A binder for this site on nucleoid-associated protein FJZ97_02350, from a Chloroflexota bacterium, must cover a chemically mixed surface. Leucine and methionine side chains lie beside charged groups and a glycine-rich loop that offers little but backbone, so burying the nonpolar parts risks stranding the polar ones.

The target sequence, possibly one domain of the protein, is: MLSQVQRMQAELAQAQADLADQTIEASAGGGAVKVVMTGTQECRSITIDPGLLQSGDTGMVQDLVLLAVNQAIRDSQLLAARRLGPLTGGLAP

The starting design, an 89-residue minibinder, is: SSAREEAEEVIEIIEKMENPELKKEKKEAVRLLKLLLKYGGDPKVAAFFAGALDASIYENDEEAVRVLIRRLKKAVKEAEEELKKKENQ

In silico complex, binder last:
């Protein structure tokens, strides 16, 4: 009984450690901005299409980056939920 | 120009696209893209907006479409103002 609880706790700890190394990619503006983020919401990279920069509109760049980052956060949360859901019995947070 | 022709081809693709969820946004995007070209806006900028709007509308990415339309409106207004300055010397 106690050994199964300890195994579950170890599995949860491993899943969270794994999430730190798993990534998702989100984009905005038809791929004009791409963001890579870990399952623990660490932003690893941002890629901006040179065509977007050619517009000369810094506000547009900012708005699309915000959209891509916020989508990456949502996708990262989904990744974490899928990885941790089986270990927590599938219950919503 | 090559960029202008690219923009015009993509505008036609957007105009023919069936999208009931973003029907109003599609019509507004087409209208604004045509105005940008009419007012002598940079054809490379027009091609960028057209491509980004085509992809965003196809994906039903409403937030991106709203951002792109808002910024396209500014670009159209600036192109219109520049055209008026050249006509008024």
């Amino acid at each position: 009984m106690l050994s199964q609880v300890q195994r579950m706790q170890a599995e949860l700890a491993q899943a969270q450690a794994d999430l730190a190394d798993q990534t998702i990619e989100a984009s905005a503006g038809g791929g004009a901005v791409k963001v890579v983020m870990t399952g623990t919401q660490e932003c690893r990279s941002i890629t901006i299409d040179p065509g977007l920069l050619q517009s000369g509109d810094t506000g547009m760049v900012q708005d699309l980056v915000l959209l891509a980052v916020n989508q990456a956060i949502r996708d990262s949360q989904l990744l974490a939920a899928r990885r941790l859901g089986p270990l927590t019995g599938g219950l919503a947070p | 120009s090559s960029a202008r022709e690219e923009a015009e081809e993509v505008i036609e693709i957007i105009e023919k696209m069936e999208n009931p969820e973003l029907k109003k946004e599609k019509k507004e995007a087409v209208r604004l893209l045509k105005l940008l070209l009419k007012y002598g806006g940079d054809p490379k900028v027009a091609a960028f907006f057209a491509g980004a709007l085509d992809a965003s509308i196809y994906e039903n990415d409403e937030e991106a479409v709203r951002v792109l339309i808002r910024r396209l409106k500014k670009a159209v207004k600036e192109a219109e103002e520049e055209l008026k300055k050249k006509e008024n010397q």

All structures and outcomes here come from computation, and none has been measured.

The binder engages through helices 3 and 4. Its Phe48, Phe49 and Val67 cover nonpolar target residues, its Ala55 and Ser56 meet the glycine loop, and its Glu63, Arg70 and Arg71 form salt bridges. This design is the current lead at the outset, and each candidate is built from and compared with the lead of the moment.

The first candidate is S56A/E59K/R71H. Binder Ser56 hydrogen-bonds to the backbone of target Gly30, and Glu59 has no steady contact. Arg71 pairs with target Asp57 and Asp63 while lying against Gly59 and Met60. Predicted binding is about unchanged, and the lead stays. Ala56 loses the hydrogen bond, Lys59 grazes target Ser27, and His71 hydrogen-bonds to both aspartates while still covering Gly59 and Met60. These neutral bonds may substitute for the salt bridges, though gains and losses could also cancel.

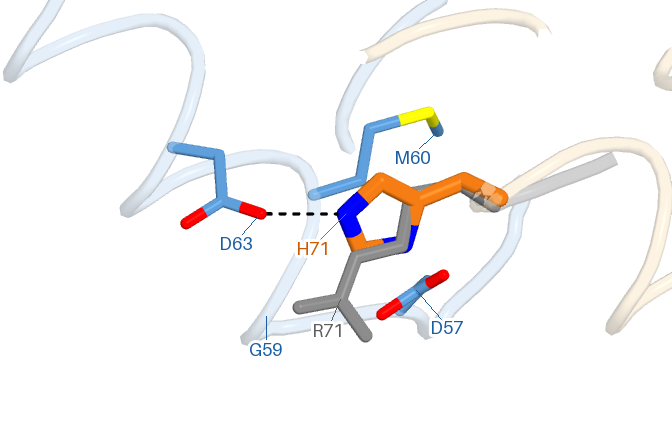
R71H beside target Asp57, Gly59, Met60 and Asp63, with the old side chain gray, the new one orange and target residues blue. Dashes in these pictures mark polar contacts in a single prediction; a bond that most other predictions lack is treated as absent in the text.

E63G removes a binder side chain that rests on target Leu67 and forms a salt bridge with Arg74. It is predicted to bind worse and is dropped. No reliable pose emerges, but glycine offers nothing to Leu67 and may also loosen helix 4.

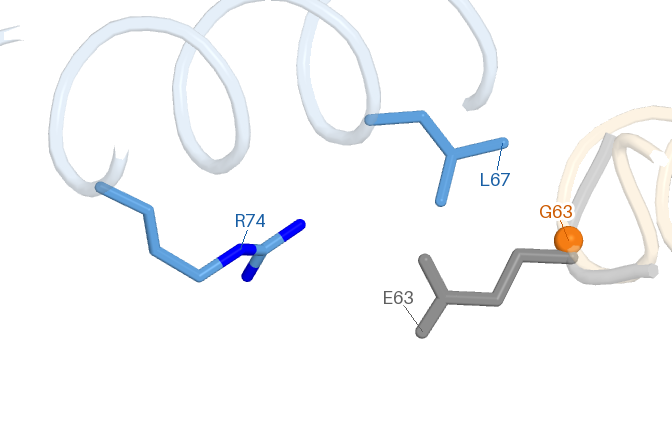
E63G with target Leu67 and Arg74.

E87K reverses a charge near the binder's C-terminus, where Glu87 has no lasting target contact. The replacement is computed to be neutral and is not kept. Lys87 likewise stays clear of the target.

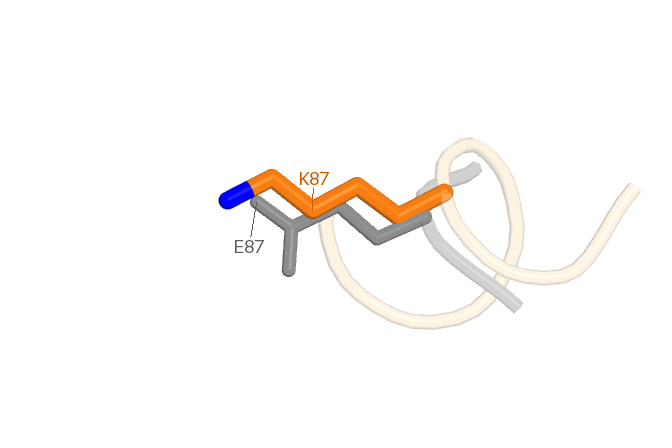
E87K, with no target residue close enough to draw.

A55Y puts an aromatic ring where the binder's methyl group meets target Gly30. It is predicted to destabilize the complex severely and is rejected. The binder cannot be placed with confidence; probably helix 3 runs too close to the loop to fit a tyrosine.

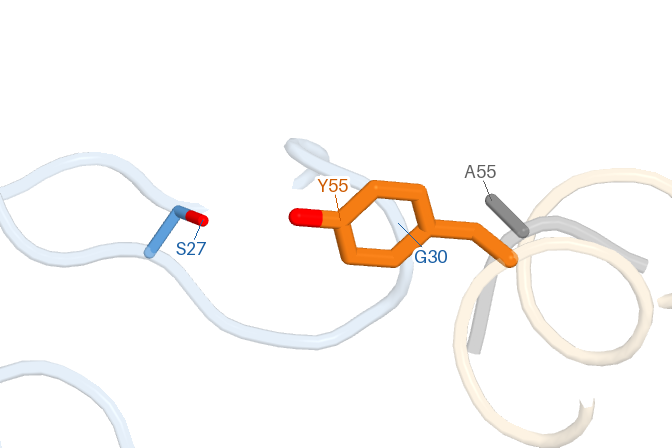
A55Y with target Ser27 and Gly30.

R71Y replaces the binder arginine that bridges target Asp57 and Asp63 and lies over Gly59 and Met60. This candidate is predicted to bind far better and becomes the current lead. Tyr71 sits against all four residues and hydrogen-bonds to Asp63 and the Gly59 backbone, while binder Lys74 picks up a salt bridge with Asp57. A broad, rigid ring likely suits the flat patch that glycine leaves, and both aspartates keep polar partners. The earlier histidine is smaller and lacks that backbone bond.

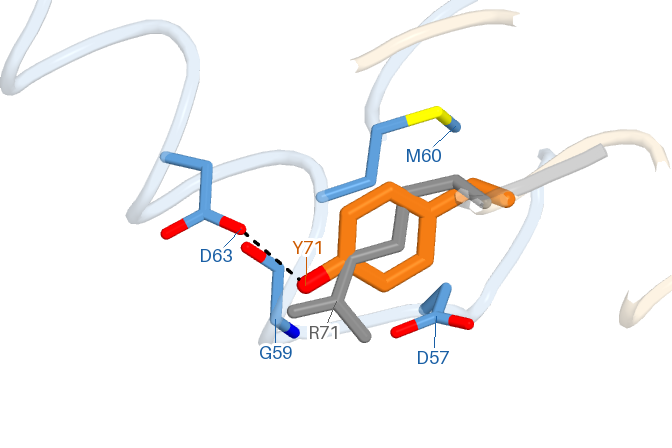
R71Y with target Asp57, Gly59, Met60 and Asp63.

In K44E/E59K/R70Y, the outgoing binder residues are Lys44, which leans on target Gln54, Glu59, which brushes Gly30, and Arg70, which pairs with Asp63. The combination is computed to be strongly unfavorable and is discarded. Lys59 gains a hydrogen bond to target Ser27, but Glu44 and Tyr70 hold no steady contacts. Losing two positive charges near an acidic surface is a plausible cause, though no single replacement can be blamed.

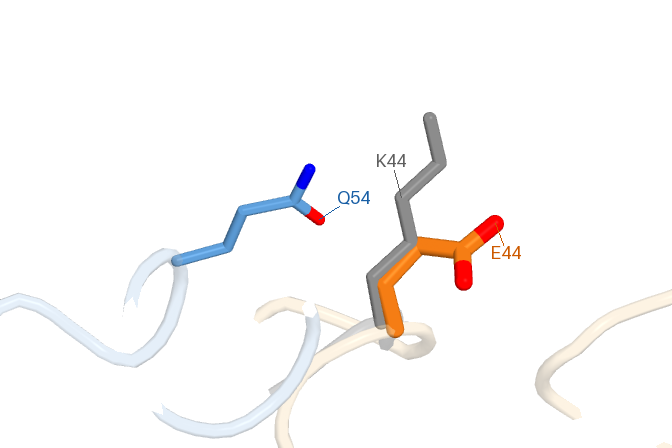
K44E with target Gln54.

A52L/A55H/Y71S enlarges two binder alanines, Ala52 skimming target Gly29 and Gly30 and Ala55 resting on Gly30, and removes the tyrosine spanning Asp57 to Asp63. Binding is predicted to be much worse, so the lead stands. The pose shifts: Leu52 reaches target Ala32, binder Phe48 loses that contact, and His55 stays on Gly30. Ser71 hydrogen-bonds to Asp57 and touches Met60 but lets go of Gly59 and Asp63. Crowding at the loop and loss of the ring may both contribute.

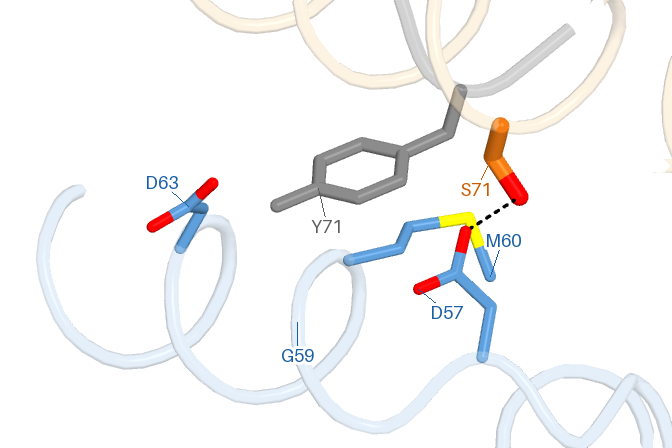
Y71S with target Asp57, Gly59, Met60 and Asp63.

K44T/F48Q/V67L alters three binder contacts: Lys44 with target Gln54, Phe48 with Ala32, Gly51 and Leu52, and Val67 with Asp63 and Leu64. The model predicts a large destabilization of the complex, and the candidate is dropped. It yields no trustworthy pose. A polar glutamine in place of phenylalanine on a nonpolar patch is a likely liability, but its effect cannot be separated from the others.

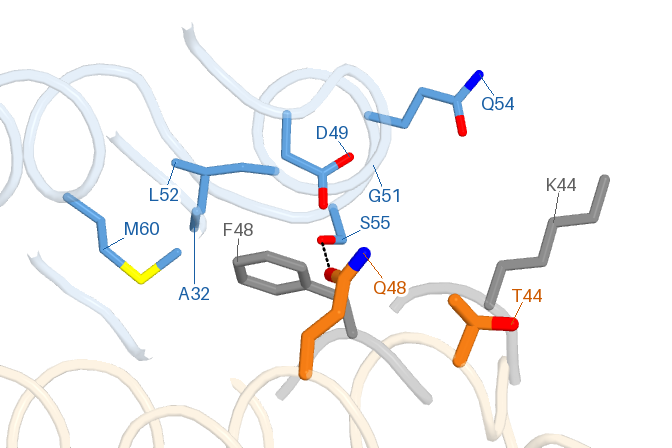
F48Q and K44T with target residues including Ala32, Gly51, Leu52 and Gln54.

E81K swaps the charge of a helix 4 residue with no steady hold on the target. Predicted binding hardly moves, and the lead is retained. Binder Lys81 finds no partner across the interface either.

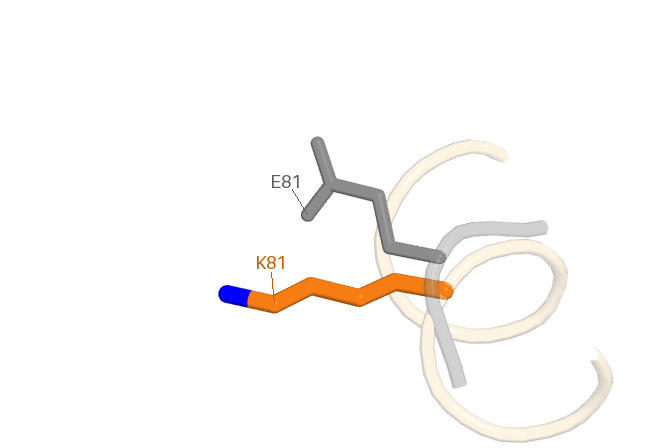
E81K, with no target residue within drawing range.

D42Y/E59L/Y71I replaces binder Asp42 and Glu59, which only graze target Gln54 and Gly30 respectively, along with Tyr71, hydrogen-bonded to Gly59 and Asp63. It is predicted to bind far worse and is set aside. The resulting pose is uncertain. Isoleucine can reproduce neither the flat ring nor its hydrogen bonds, which may explain the loss, although the other replacements could share in it.

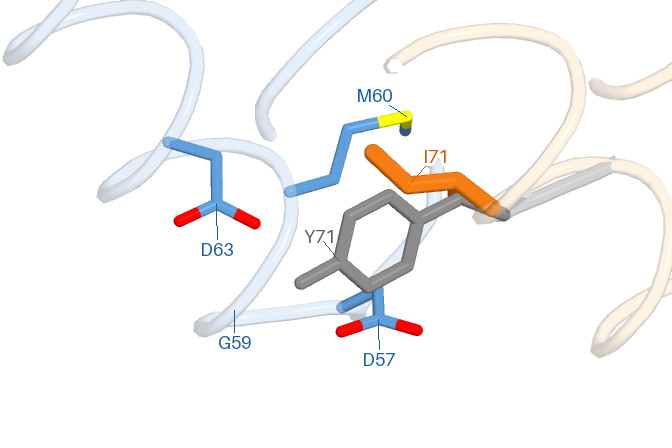
Y71I laid onto the earlier design's pose, with target Asp57, Gly59, Met60 and Asp63.

E9A/A64S/K86S changes binder Glu9 and Lys86, neither in steady contact, and Ala64, which lightly touches target Gly29 and Leu67. The set is predicted to stabilize the complex and becomes the current lead, keeping Tyr71. Ser64 hydrogen-bonds to the Gly29 backbone, and binder Glu63 regains the salt bridge with target Arg74 that it has in the starting design. Ala9 and Ser86 remain out of contact. A small hydroxyl suits exposed backbone, making Ser64 a plausible contributor, but it is not tested alone.

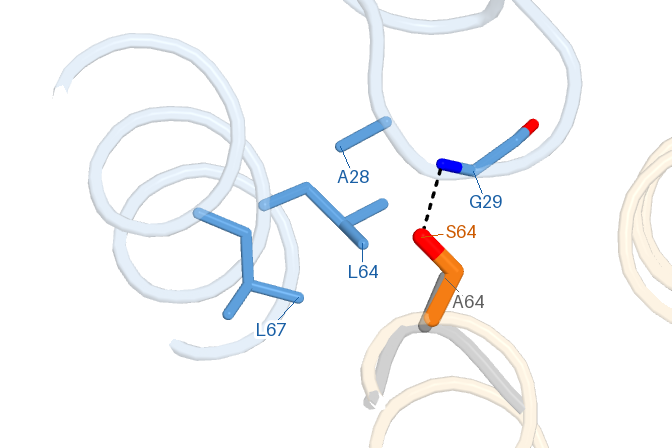
A64S with target Ala28, Gly29, Leu64 and Leu67.

A55G deletes the binder methyl group that rests on target Gly30. The computed effect is negligible, and alanine stays. Gly55 just brushes Gly30, while binder Phe48 adds a contact with target Met60. Given the tyrosine result, smallness seems to matter more here than the methyl itself.

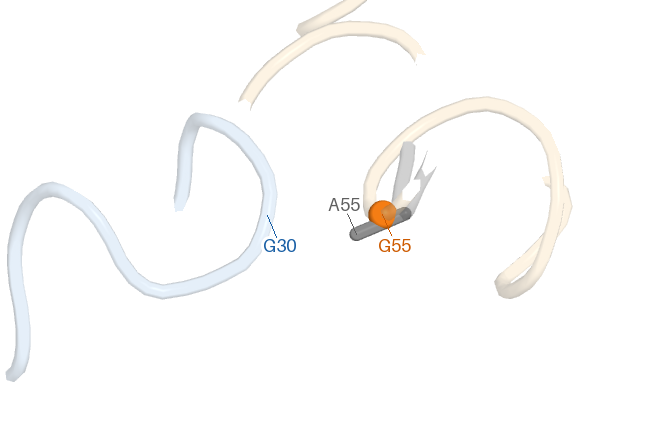
A55G with target Gly30.

E12K reverses a charge on binder helix 1, where Glu12 makes no regular target contact. It is predicted to bind about as well and is not adopted. Lys12 also stays out of the interface.

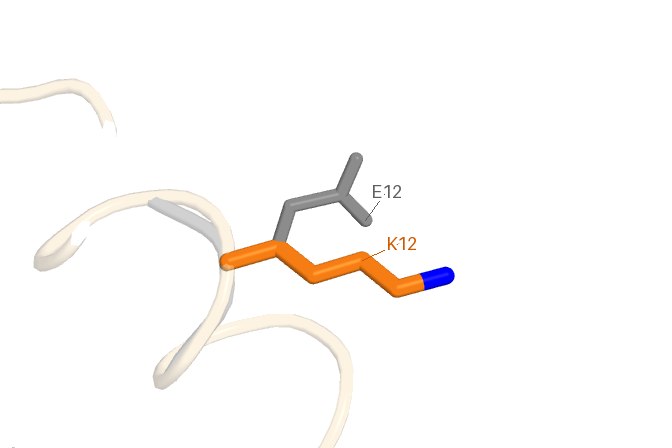
E12K, with no target residue near enough to show.

F48L/A52I/R70M replaces binder Phe48 over target Ala32, Gly51 and Leu52, Ala52 at the fringe of Gly29 and Gly30, and Arg70 opposite Asp63. Together they are computed to be highly unfavorable, and the lead holds. Leu48 keeps Gly51 and Leu52 and adds target Ser55 but loses Ala32. Ile52 presses on Gly29, and Met70 only skims Asp63. Lost aromatic coverage, bulk at the loop and the missing salt bridge are all possible causes.

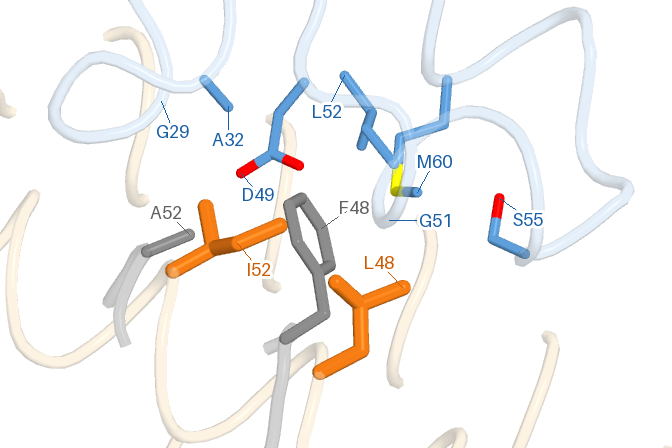
F48L and A52I with target residues including Gly29, Ala32, Gly51, Leu52 and Ser55.

E63A shortens the binder glutamate that contacts target Leu67 and pairs with Arg74. Predicted stability is essentially the same, so the glutamate remains. Ala63 keeps the Leu67 contact without the salt bridge. That bridge therefore looks dispensable, and the earlier glycine penalty more likely reflects lost packing or a weaker helix.

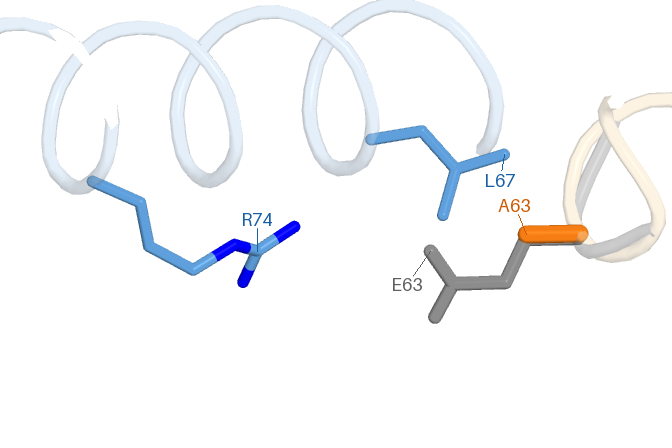
E63A with target Leu67 and Arg74.

K23E reverses the charge of binder Lys23, a helix 2 residue without steady target contacts. No real change in binding is predicted, and it is not carried forward. Glu23 makes no lasting contact either.

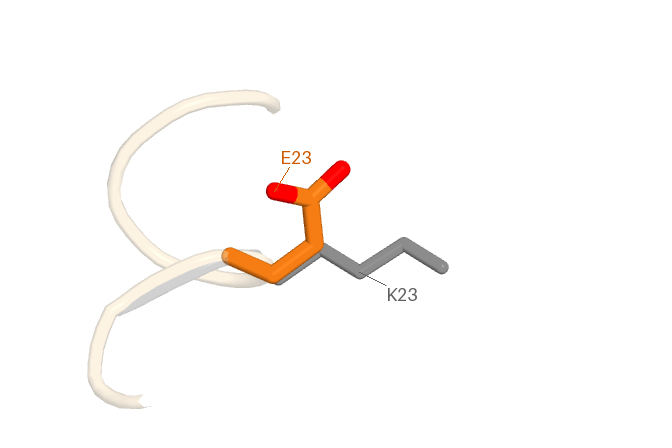
K23E, with no target residue close enough to appear.

V45I adds one carbon to a binder residue that grazes target Gln54 and Ser55. This is computed to be neither favorable nor unfavorable, and the lead is unchanged. Ile45 sits more firmly on Ser55, but that peripheral contact apparently adds little.

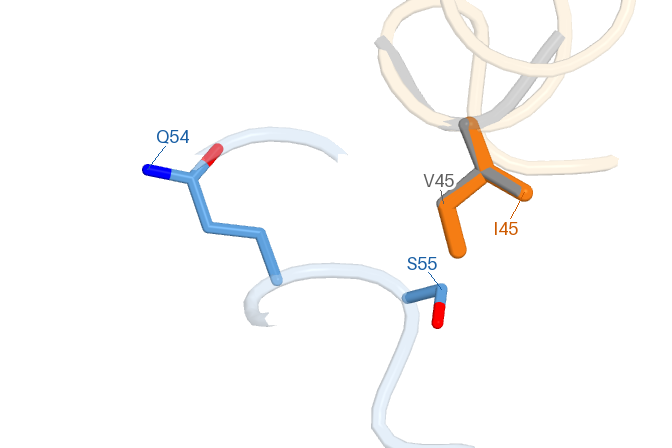
V45I with target Gln54 and Ser55.

The best design overall carries E9A/A64S/R71Y/K86S. It has a confidently modelled interface and is predicted to bind far better than the start.

Its sequence is: SSAREEAEAVIEIIEKMENPELKKEKKEAVRLLKLLLKYGGDPKVAAFFAGALDASIYENDEESVRVLIRYLKKAVKEAEEELKKSENQ

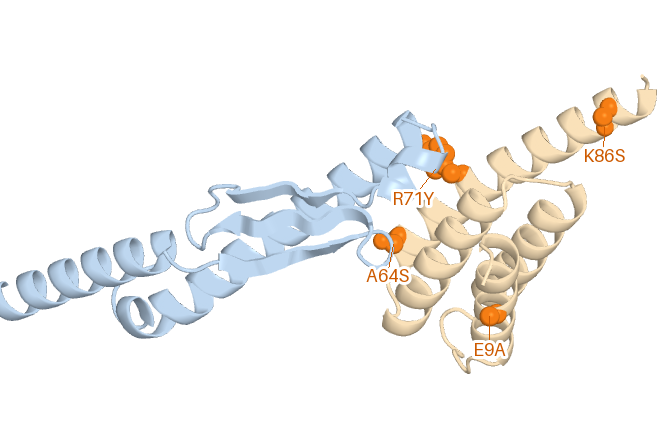
The final complex, with the target pale blue, the binder pale orange and side chains that differ from the start as orange spheres.

The predictions most clearly favor tyrosine at binder position 71, covering target Gly59 and Met60 and hydrogen-bonding to Asp63 and the Gly59 backbone. Binder Arg70 and Lys74 complement it by pairing with target Asp63 and Asp57. The nonpolar contacts come largely from binder Phe48 on target Ala32, Gly51 and Leu52, Phe49 on Met60, and Val67 on Leu64 and Leu67. Keeping Lys44, Phe48, Val67 and Arg70 is prudent, though they are changed only in combinations, and Phe49 is untested.

Against the target's glycine loop, the predictions favor small binder side chains: alanine or glycine at 55, probably alanine at 52, and serine at 64 to reach the backbone. Ser56 does likewise but may be expendable. Binder position 63 accepts glutamate or alanine against target Leu67, and charge reversals away from the interface make little predicted difference. The changes to avoid are glycine at 63, bulk at 55 and, on the evidence of combined replacements, serine or isoleucine at 71.